Editing an antibody Fv against a Meira miltonrushii ABM domain-containing protein

The target is an ABM domain-containing protein from Meira miltonrushii: MSLGPNFLGKTPGPDSGPFSAVANITAKSESDLKEIMPLLLAVQKNANSNNEPDCTEYKVIQAHDDPLAIVVYEQYNSADALSFHYNQEDFQKFAKAAGEKTSVAHLRFYKHITQ

The starting Fv, numbered sequentially along each chain (H: heavy, L: light, target residues unprefixed), is: VH: EVQLVQSGPELKKPGASVKVSCKASGYTYTRAFMNWVRQAPGQGLEWMGWIKTHDSKPTYADDFKGRFVFSLDTSVSTAYLQISSLKAEDTAVYYCERDFGPGNWGQGTLVTVSS VL: DIQVTQSPSSLSASVGDRVTITCITSTDFFILLNWYQQKPGKVPKLLISGGNSLQPGVPSRFSGSGSGTDFTLTISSLQPEDVATYYCLQMLYKPRTFGQGTKVEIK

Backbone model:
Amino acid sequence: MSLGPNFLGKTPGPDSGPFSAVANITAKSESDLKEIMPLLLAVQKNANSNNEPDCTEYKVIQAHDDPLAIVVYEQYNSADALSFHYNQEDFQKFAKAAGEKTSVAHLRFYKHITQ
Amino acid sequence: EVQLVQSGPELKKPGASVKVSCKASGYTYTRAFMNWVRQAPGQGLEWMGWIKTHDSKPTYADDFKGRFVFSLDTSVSTAYLQISSLKAEDTAVYYCERDFGPGNWGQGTLVTVSS
Amino acid sequence: DIQVTQSPSSLSASVGDRVTITCITSTDFFILLNWYQQKPGKVPKLLISGGNSLQPGVPSRFSGSGSGTDFTLTISSLQPEDVATYYCLQMLYKPRTFGQGTKVEIK
């Protein structure tokens, strides 16, 4: 089954406990990636800082075989932490700059498996 | 269950001020947003901005910078919207709403400004 | 600011008809879009969150789809109680922006 170029999985409810998010982002070109990557790394730095105490992991990784293909692995204590993350200035700046510069933008939320 | 209960309707003259309250009950999370939404008679919904419950820091949409002030009293779980120098065009229903959760709108507060 | 263009502004349909309402955003990157129903004299009610997640207690004839710039609310079989004005809201980017609304009537 193909997910298409843009996909958004079911978002967590207001009282959700800890969960993960995985974003798959493919830039349209090398020049587009060069524009957005520094902004995404600023988001990563802020998310891993005391500014977002309920974002417990934020990791930007790049595919070995496609430099334009990026994954962001994220962990949050609650849906409120996710909302707080989206309100951060670094995220807003990144997201606005990334508009129309990606050919793939997939976001899915995951519950944690305890056994 | 989260409930948002707003103060009653207000009839004001141009130039006066009004303060609308929104009391929240049924939630305990520490990082959230309280949104304010305006609906003029016969018109659509208009996002005014939000206030963060953690640090009481407001964010305003451009059209609402100035005469509109959001505040919060966390000791009584109440958000406030104050409108100064009221104009006839401020006549509207004002809603409070939280970001996540089913049915988490206040019942609305009609503010009528007439000479 | 992110513009949201909602269409149509109004529609009239028969009971049982399939109804579609569309919101188009000015950017495609990770738009989160909610759909609300507002019956006359009532507060808005959240139907669909994040473009696709049906809220508890909302009838299954309502569905949301789309990603990127194009988002659609579908009522698979219009019922008399669905007479309302429907709004989308892009809720990720500051400032948040509502669509203009779609008034749905039974003919």

Every structure here, and every verdict on binding, is computed rather than measured.

Does L:p.Ile31Met damage the interface? No, it is predicted to benefit binding, and it becomes the running best. This CDR-L1 side chain only grazes Leu8, whether it is branched isoleucine or flexible methionine. Elsewhere, L:Asn52 gains a hydrogen bond to the Thr11 backbone and L:Ser53 leaves Lys10. The local contacts do not explain the gain.

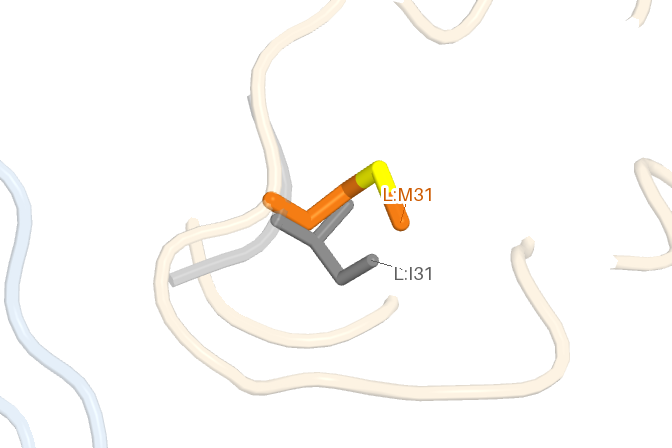
L:p.Ile31Met, with the old side chain gray and the new orange; target residues, blue in close-ups, are too distant to appear here. Here and below, any dashes link polar atoms that lie close in one sampled model; the discussion ignores those that don't recur across predictions.

What does L:p.Ser49Tyr/L:p.Arg96Lys do to the strength of the complex? Nothing notable, by prediction, so the running best stands. The framework tyrosine lies against Thr11, Pro12 and Gly13, where serine only brushed Thr11. In CDR-L3, lysine drops arginine's hydrogen bond to Asn87, and H:Trp50 and L:Asn52 also lose contacts. Gains and losses may cancel.

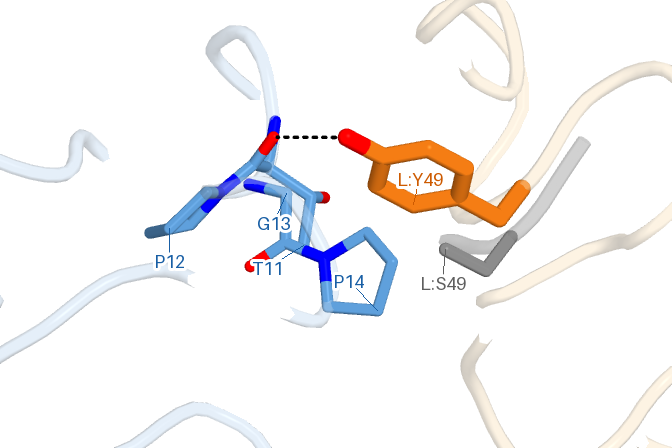
L:p.Ser49Tyr beside target Thr11, Pro12, Gly13 and Pro14.

Does L:p.Phe29His/L:p.Leu32Phe compromise recognition of the target? Yes, modelled recognition suffers, and the pair is dropped. L:Phe29 nestles among Phe94, Ala95, Ala98, Thr102 and Ala105, a largely nonpolar patch where the more polar histidine finds no lasting hold. L:Phe32 keeps Tyr86 but trades Leu8 for Leu82. The vacated patch is a plausible cause, though either edit could contribute.

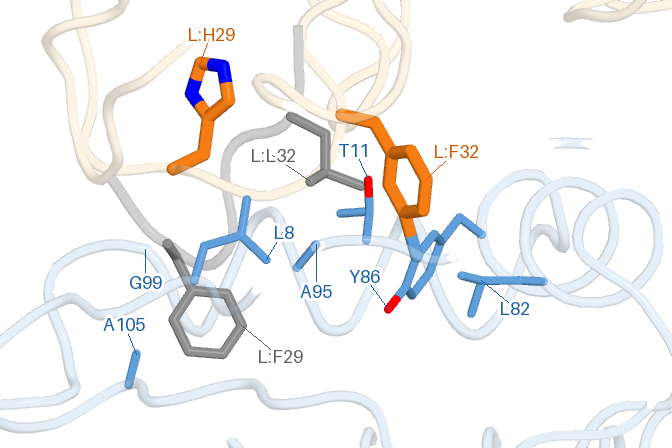
L:p.Phe29His/L:p.Leu32Phe with target Leu8, Leu82, Tyr86, Ala95 and Ala105.

How would you describe the impact of L:p.Phe30Ile/L:p.Leu32Ile on binding? Positive, as computed, and both edits carry forward. The smaller L:Ile30 keeps Ala105 and Leu107 while giving up Ala23, Ile25 and His106, and L:Ile32 still meets Leu8 and Tyr86. The Fv repositions: L:Asp28 gains hydrogen bonds to Asn6 and Glu100, H:Phe100 reaches Thr11, and L:Asn52 and L:Arg96 lose hydrogen bonds. A slimmer CDR-L1 may settle better against the target's strands.

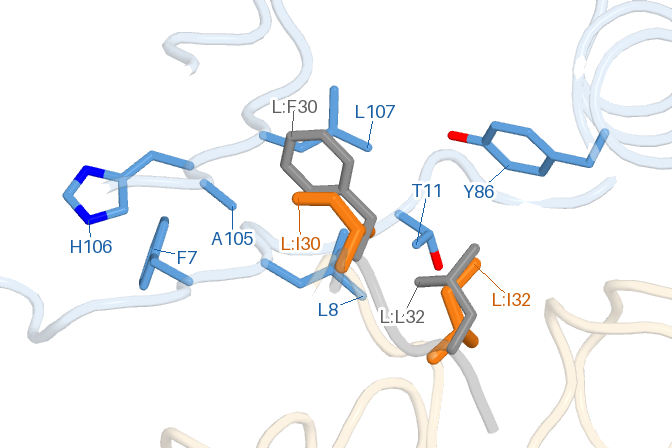
L:p.Phe30Ile/L:p.Leu32Ile with target Leu8, Tyr86, Ala105 and Leu107.

Can you tell me whether L:p.Phe29Glu/L:p.Ile30Leu damages the interface? Yes, predicted binding suffers greatly, and neither edit stays. No reliable arrangement of the complex emerges, so the new contacts are unknown. Burying glutamate's charge in phenylalanine's nonpolar site would probably be costly, but the leucine's share cannot be separated.

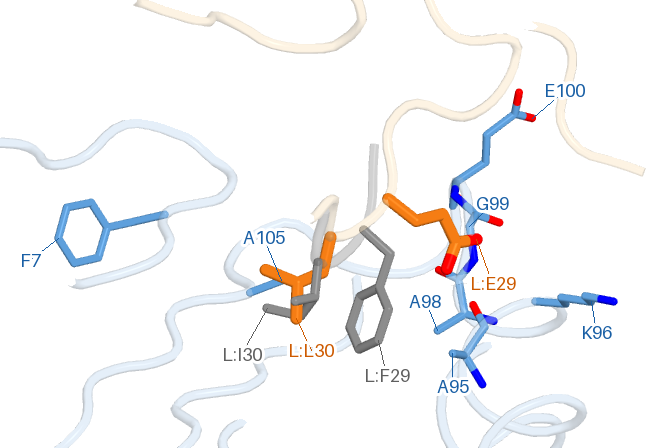
L:p.Phe29Glu/L:p.Ile30Leu overlaid on the earlier pose, near target Phe7, Ala95, Ala98 and Ala105.

What does H:p.Ala32Tyr/L:p.Asp28Lys do to the complex? It is predicted to weaken it sharply and is set aside. The CDR-H1 tyrosine leans on Asp80, which alanine scarcely reached. L:Lys28 keeps its main-chain bond to Asn6 but loses aspartate's hydrogen bond to the Glu100 backbone. CDR-H3 also lets go of Thr11 and Pro14, and new L:Asn52 contacts apparently fail to compensate.

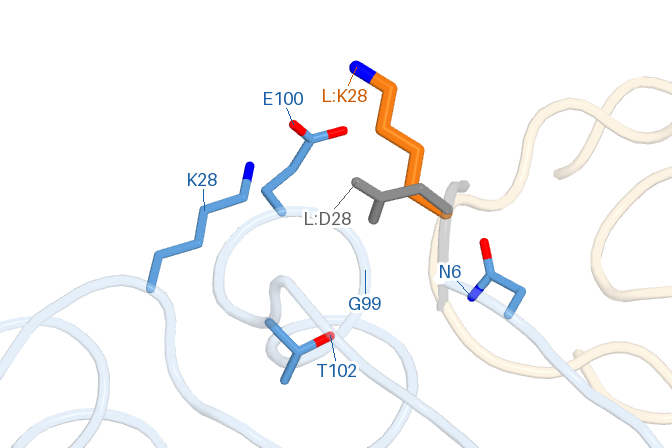
L:p.Asp28Lys near target Asn6, Lys28 and Glu100.

Does L:p.Phe29Asn/L:p.Tyr93Phe compromise recognition? Yes, severely in the model, so the running best stays. L:Asn29 forms a hydrogen bond to the Ala95 backbone but surrenders the ring's broad packing, and the binder shifts. L:Phe93 touches Ala95 and Lys96 as tyrosine did, making L:Asn29 the likelier cause.

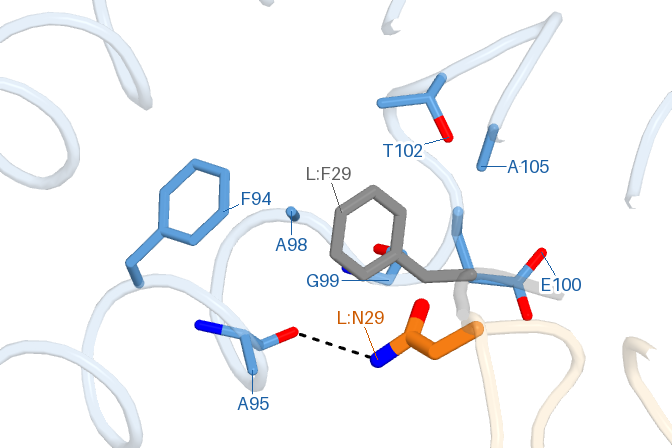
L:p.Phe29Asn among target Phe94, Ala95, Ala98 and Thr102.

What is the impact of H:p.Arg31Lys/L:p.Leu92Phe on binding? Negative, by prediction, and the pair is discarded. H:Arg31 forms a salt bridge with Asp54 that lysine does not sustain, perhaps for want of arginine's reach and forked tip. L:Phe92 preserves leucine's contacts with Tyr86, Phe91 and Gln92, gaining no partner for its extra bulk.

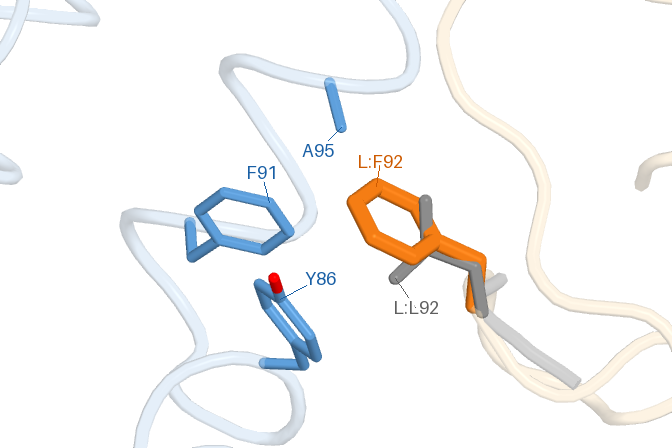
L:p.Leu92Phe beside target Tyr86, Phe91 and Ala95.

Does H:p.Phe100Val/H:p.Pro102Leu damage the interface? No, binding is expected to hold, though the edits are not adopted. In CDR-H3, valine retains Ser83 but loses Thr11 and Leu82, while leucine exchanges proline's contact with Pro14 for a faint touch on Thr11. Neither ring seems essential.

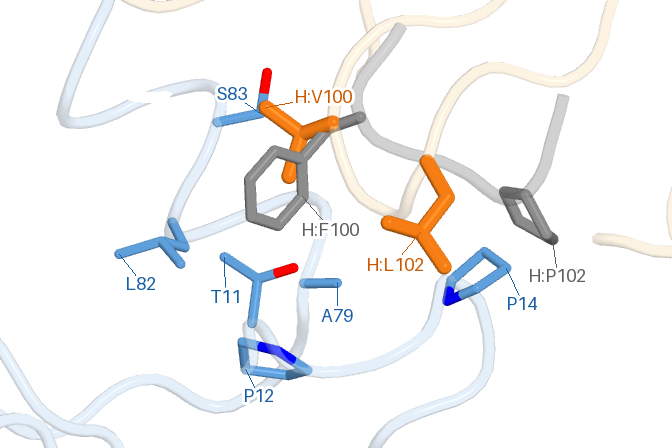
H:p.Phe100Val/H:p.Pro102Leu with target Thr11, Pro14, Leu82 and Ser83.

What does H:p.Phe33Gln/L:p.Asp28Ser do to the strength of the complex? It lowers the computed strength and is not kept. H:Gln33 replaces aromatic packing against helical Phe84 and Asn87 with hydrogen bonds to Ser83 and Asn87. L:Ser28 bonds to the backbone of Gly99 instead of Glu100. The new polar bonds may not repay the lost packing and the cost of shedding water.

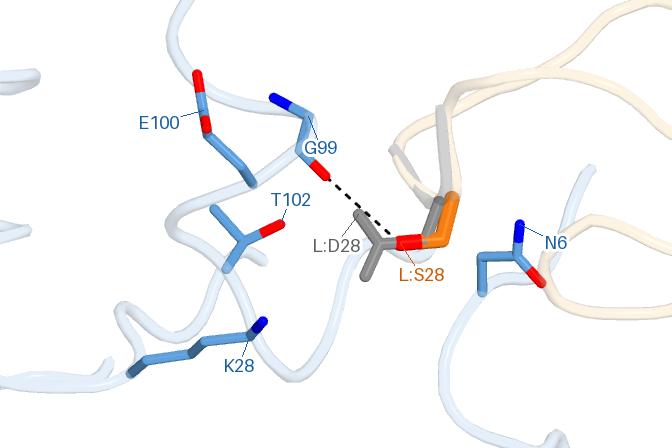
L:p.Asp28Ser near target Asn6, Gly99 and Glu100.

Does H:p.Arg31Asn/L:p.Met31Gly compromise recognition? Yes, predicted recognition falls steeply, and both edits are rejected. The binder cannot be placed with confidence. Neutral asparagine cannot reproduce the Asp54 salt bridge, and glycine may loosen CDR-L1, even though methionine hardly contacts the target.

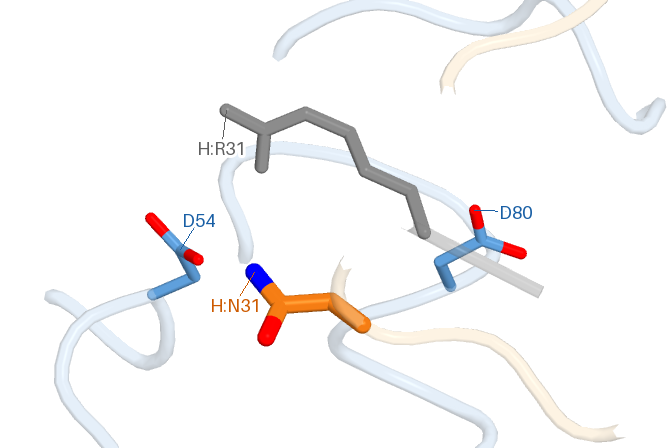
H:p.Arg31Asn overlaid on the earlier pose, near target Asp54 and Asp80.

How would you describe the effect of H:p.Phe100Thr/L:p.Ser49Tyr on binding? Positive in the model, and this becomes the running best. H:Thr100 keeps Ser83 and releases Leu82 and Thr11, while L:Tyr49 takes up Thr11, which serine did not hold. H:Asp99 loses its hydrogen bond to Ser83. The tyrosine brought no net gain alongside L:Lys96, so it may benefit from a smaller CDR-H3 neighbour or from retaining L:Arg96. Neither edit is tested alone.

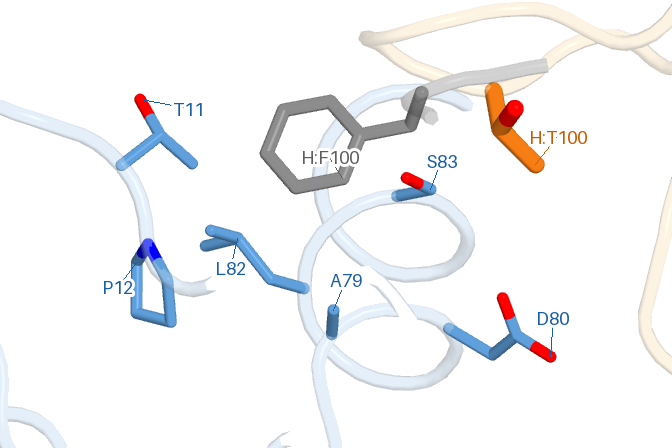
H:p.Phe100Thr with target Thr11, Asp80, Leu82 and Ser83.

Can you tell me whether L:p.Tyr49Leu/L:p.Pro95Val harms the interface? Yes, binding is expected to suffer badly, and the pair is dropped. There is no trustworthy placement from which to read contacts. Leucine may not replace tyrosine against Thr11, and proline, though it only skims Lys96, may hold CDR-L3 in shape.

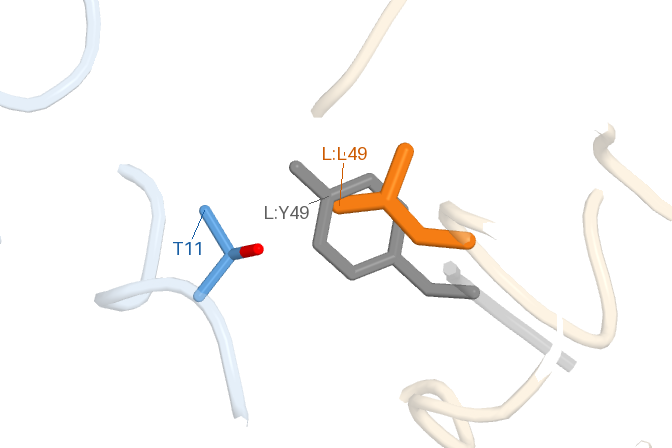
L:p.Tyr49Leu overlaid on the earlier pose, near target Thr11.

What does L:p.Tyr93Glu do to the complex? It greatly weakens predicted binding, so tyrosine stays. Glutamate gains a salt bridge with Lys96 but loses Ala95, and light-chain hydrogen bonds to Asn6 and Glu100 disappear. A ring lying along this helix seems worth more than a charge pair.

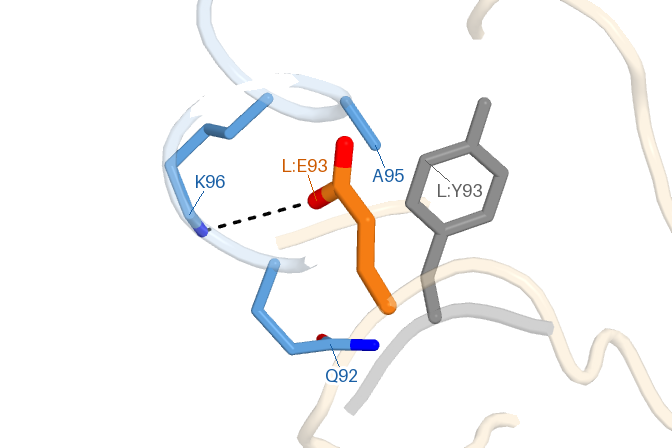
L:p.Tyr93Glu beside target Gln92, Ala95 and Lys96.

Does L:p.Leu92Arg compromise recognition? Yes, computed recognition is much poorer, and leucine is retained. Arginine still meets Tyr86, Phe91 and Gln92, but the Fv moves, and L:Asp28, L:Phe29 and L:Gly68 lose their main-chain bonds to Asn6. Accommodating a long, charged side chain at this aromatic patch may displace the light chain.

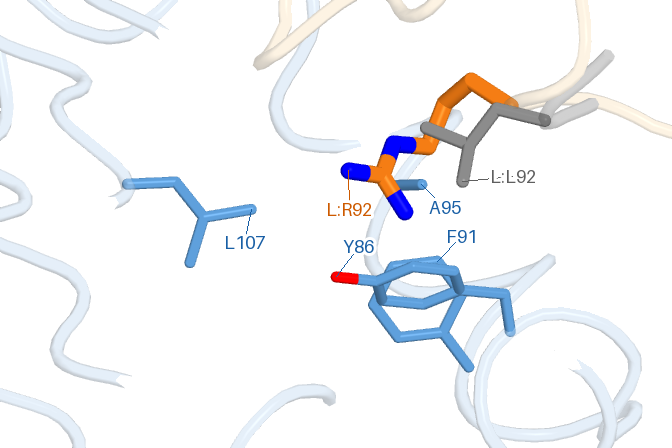
L:p.Leu92Arg among target Tyr86, Phe91, Ala95 and Leu107.

What is the impact of L:p.Phe29Tyr on binding? Negative, as modelled, and the running best is unchanged. Tyrosine keeps Ala95, Ala98 and Ala105 and adds Gly99, but loses Ile25, Phe94, Thr102 and the main-chain bond to Asn6. Its hydroxyl probably stops the ring from seating as deeply.

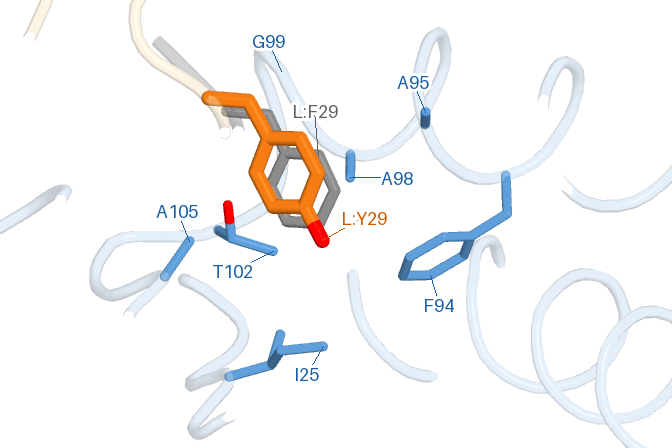
L:p.Phe29Tyr among target Ile25, Phe94, Ala95, Ala98 and Ala105.

The overall best design carries H:p.Phe100Thr/L:p.Phe30Ile/L:p.Ile31Met/L:p.Leu32Ile/L:p.Ser49Tyr and has a confidently modelled interface. It is predicted to bind far better than the start: VH: EVQLVQSGPELKKPGASVKVSCKASGYTYTRAFMNWVRQAPGQGLEWMGWIKTHDSKPTYADDFKGRFVFSLDTSVSTAYLQISSLKAEDTAVYYCERDTGPGNWGQGTLVTVSS VL: DIQVTQSPSSLSASVGDRVTITCITSTDFIMILNWYQQKPGKVPKLLIYGGNSLQPGVPSRFSGSGSGTDFTLTISSLQPEDVATYYCLQMLYKPRTFGQGTKVEIK

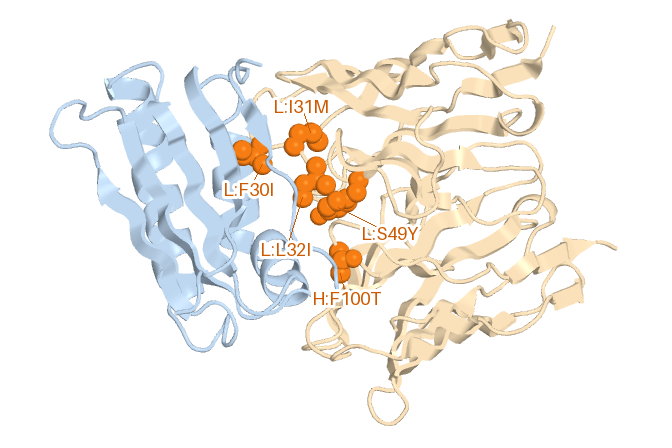
The final complex, with the target pale blue, the binder pale orange and side chains that differ from the start as orange spheres.

What does this target want from a binder? The predictions favor phenylalanine at L:29, seated among Ile25, Phe94, Ala95 and Ala98, with leucine at L:92 against Tyr86 and Phe91 and tyrosine at L:93 along Ala95 and Lys96. They also favor methionine at L:31. Paired edits give less direct support to isoleucines at L:30 and L:32, tyrosine at L:49 with a small threonine at H:100, arginine at H:31 for Asp54, phenylalanine at H:33 for Phe84, and aspartate at L:28 for the Glu100 backbone.

The predictions disfavor added polarity at L:29, even a hydroxyl, as well as arginine at L:92 and glutamate at L:93. They suggest preserving the main-chain bonds to Asn6, treating possible loop-shaping residues such as L:Pro95 cautiously, and not trading nonpolar packing for a new hydrogen bond or salt bridge.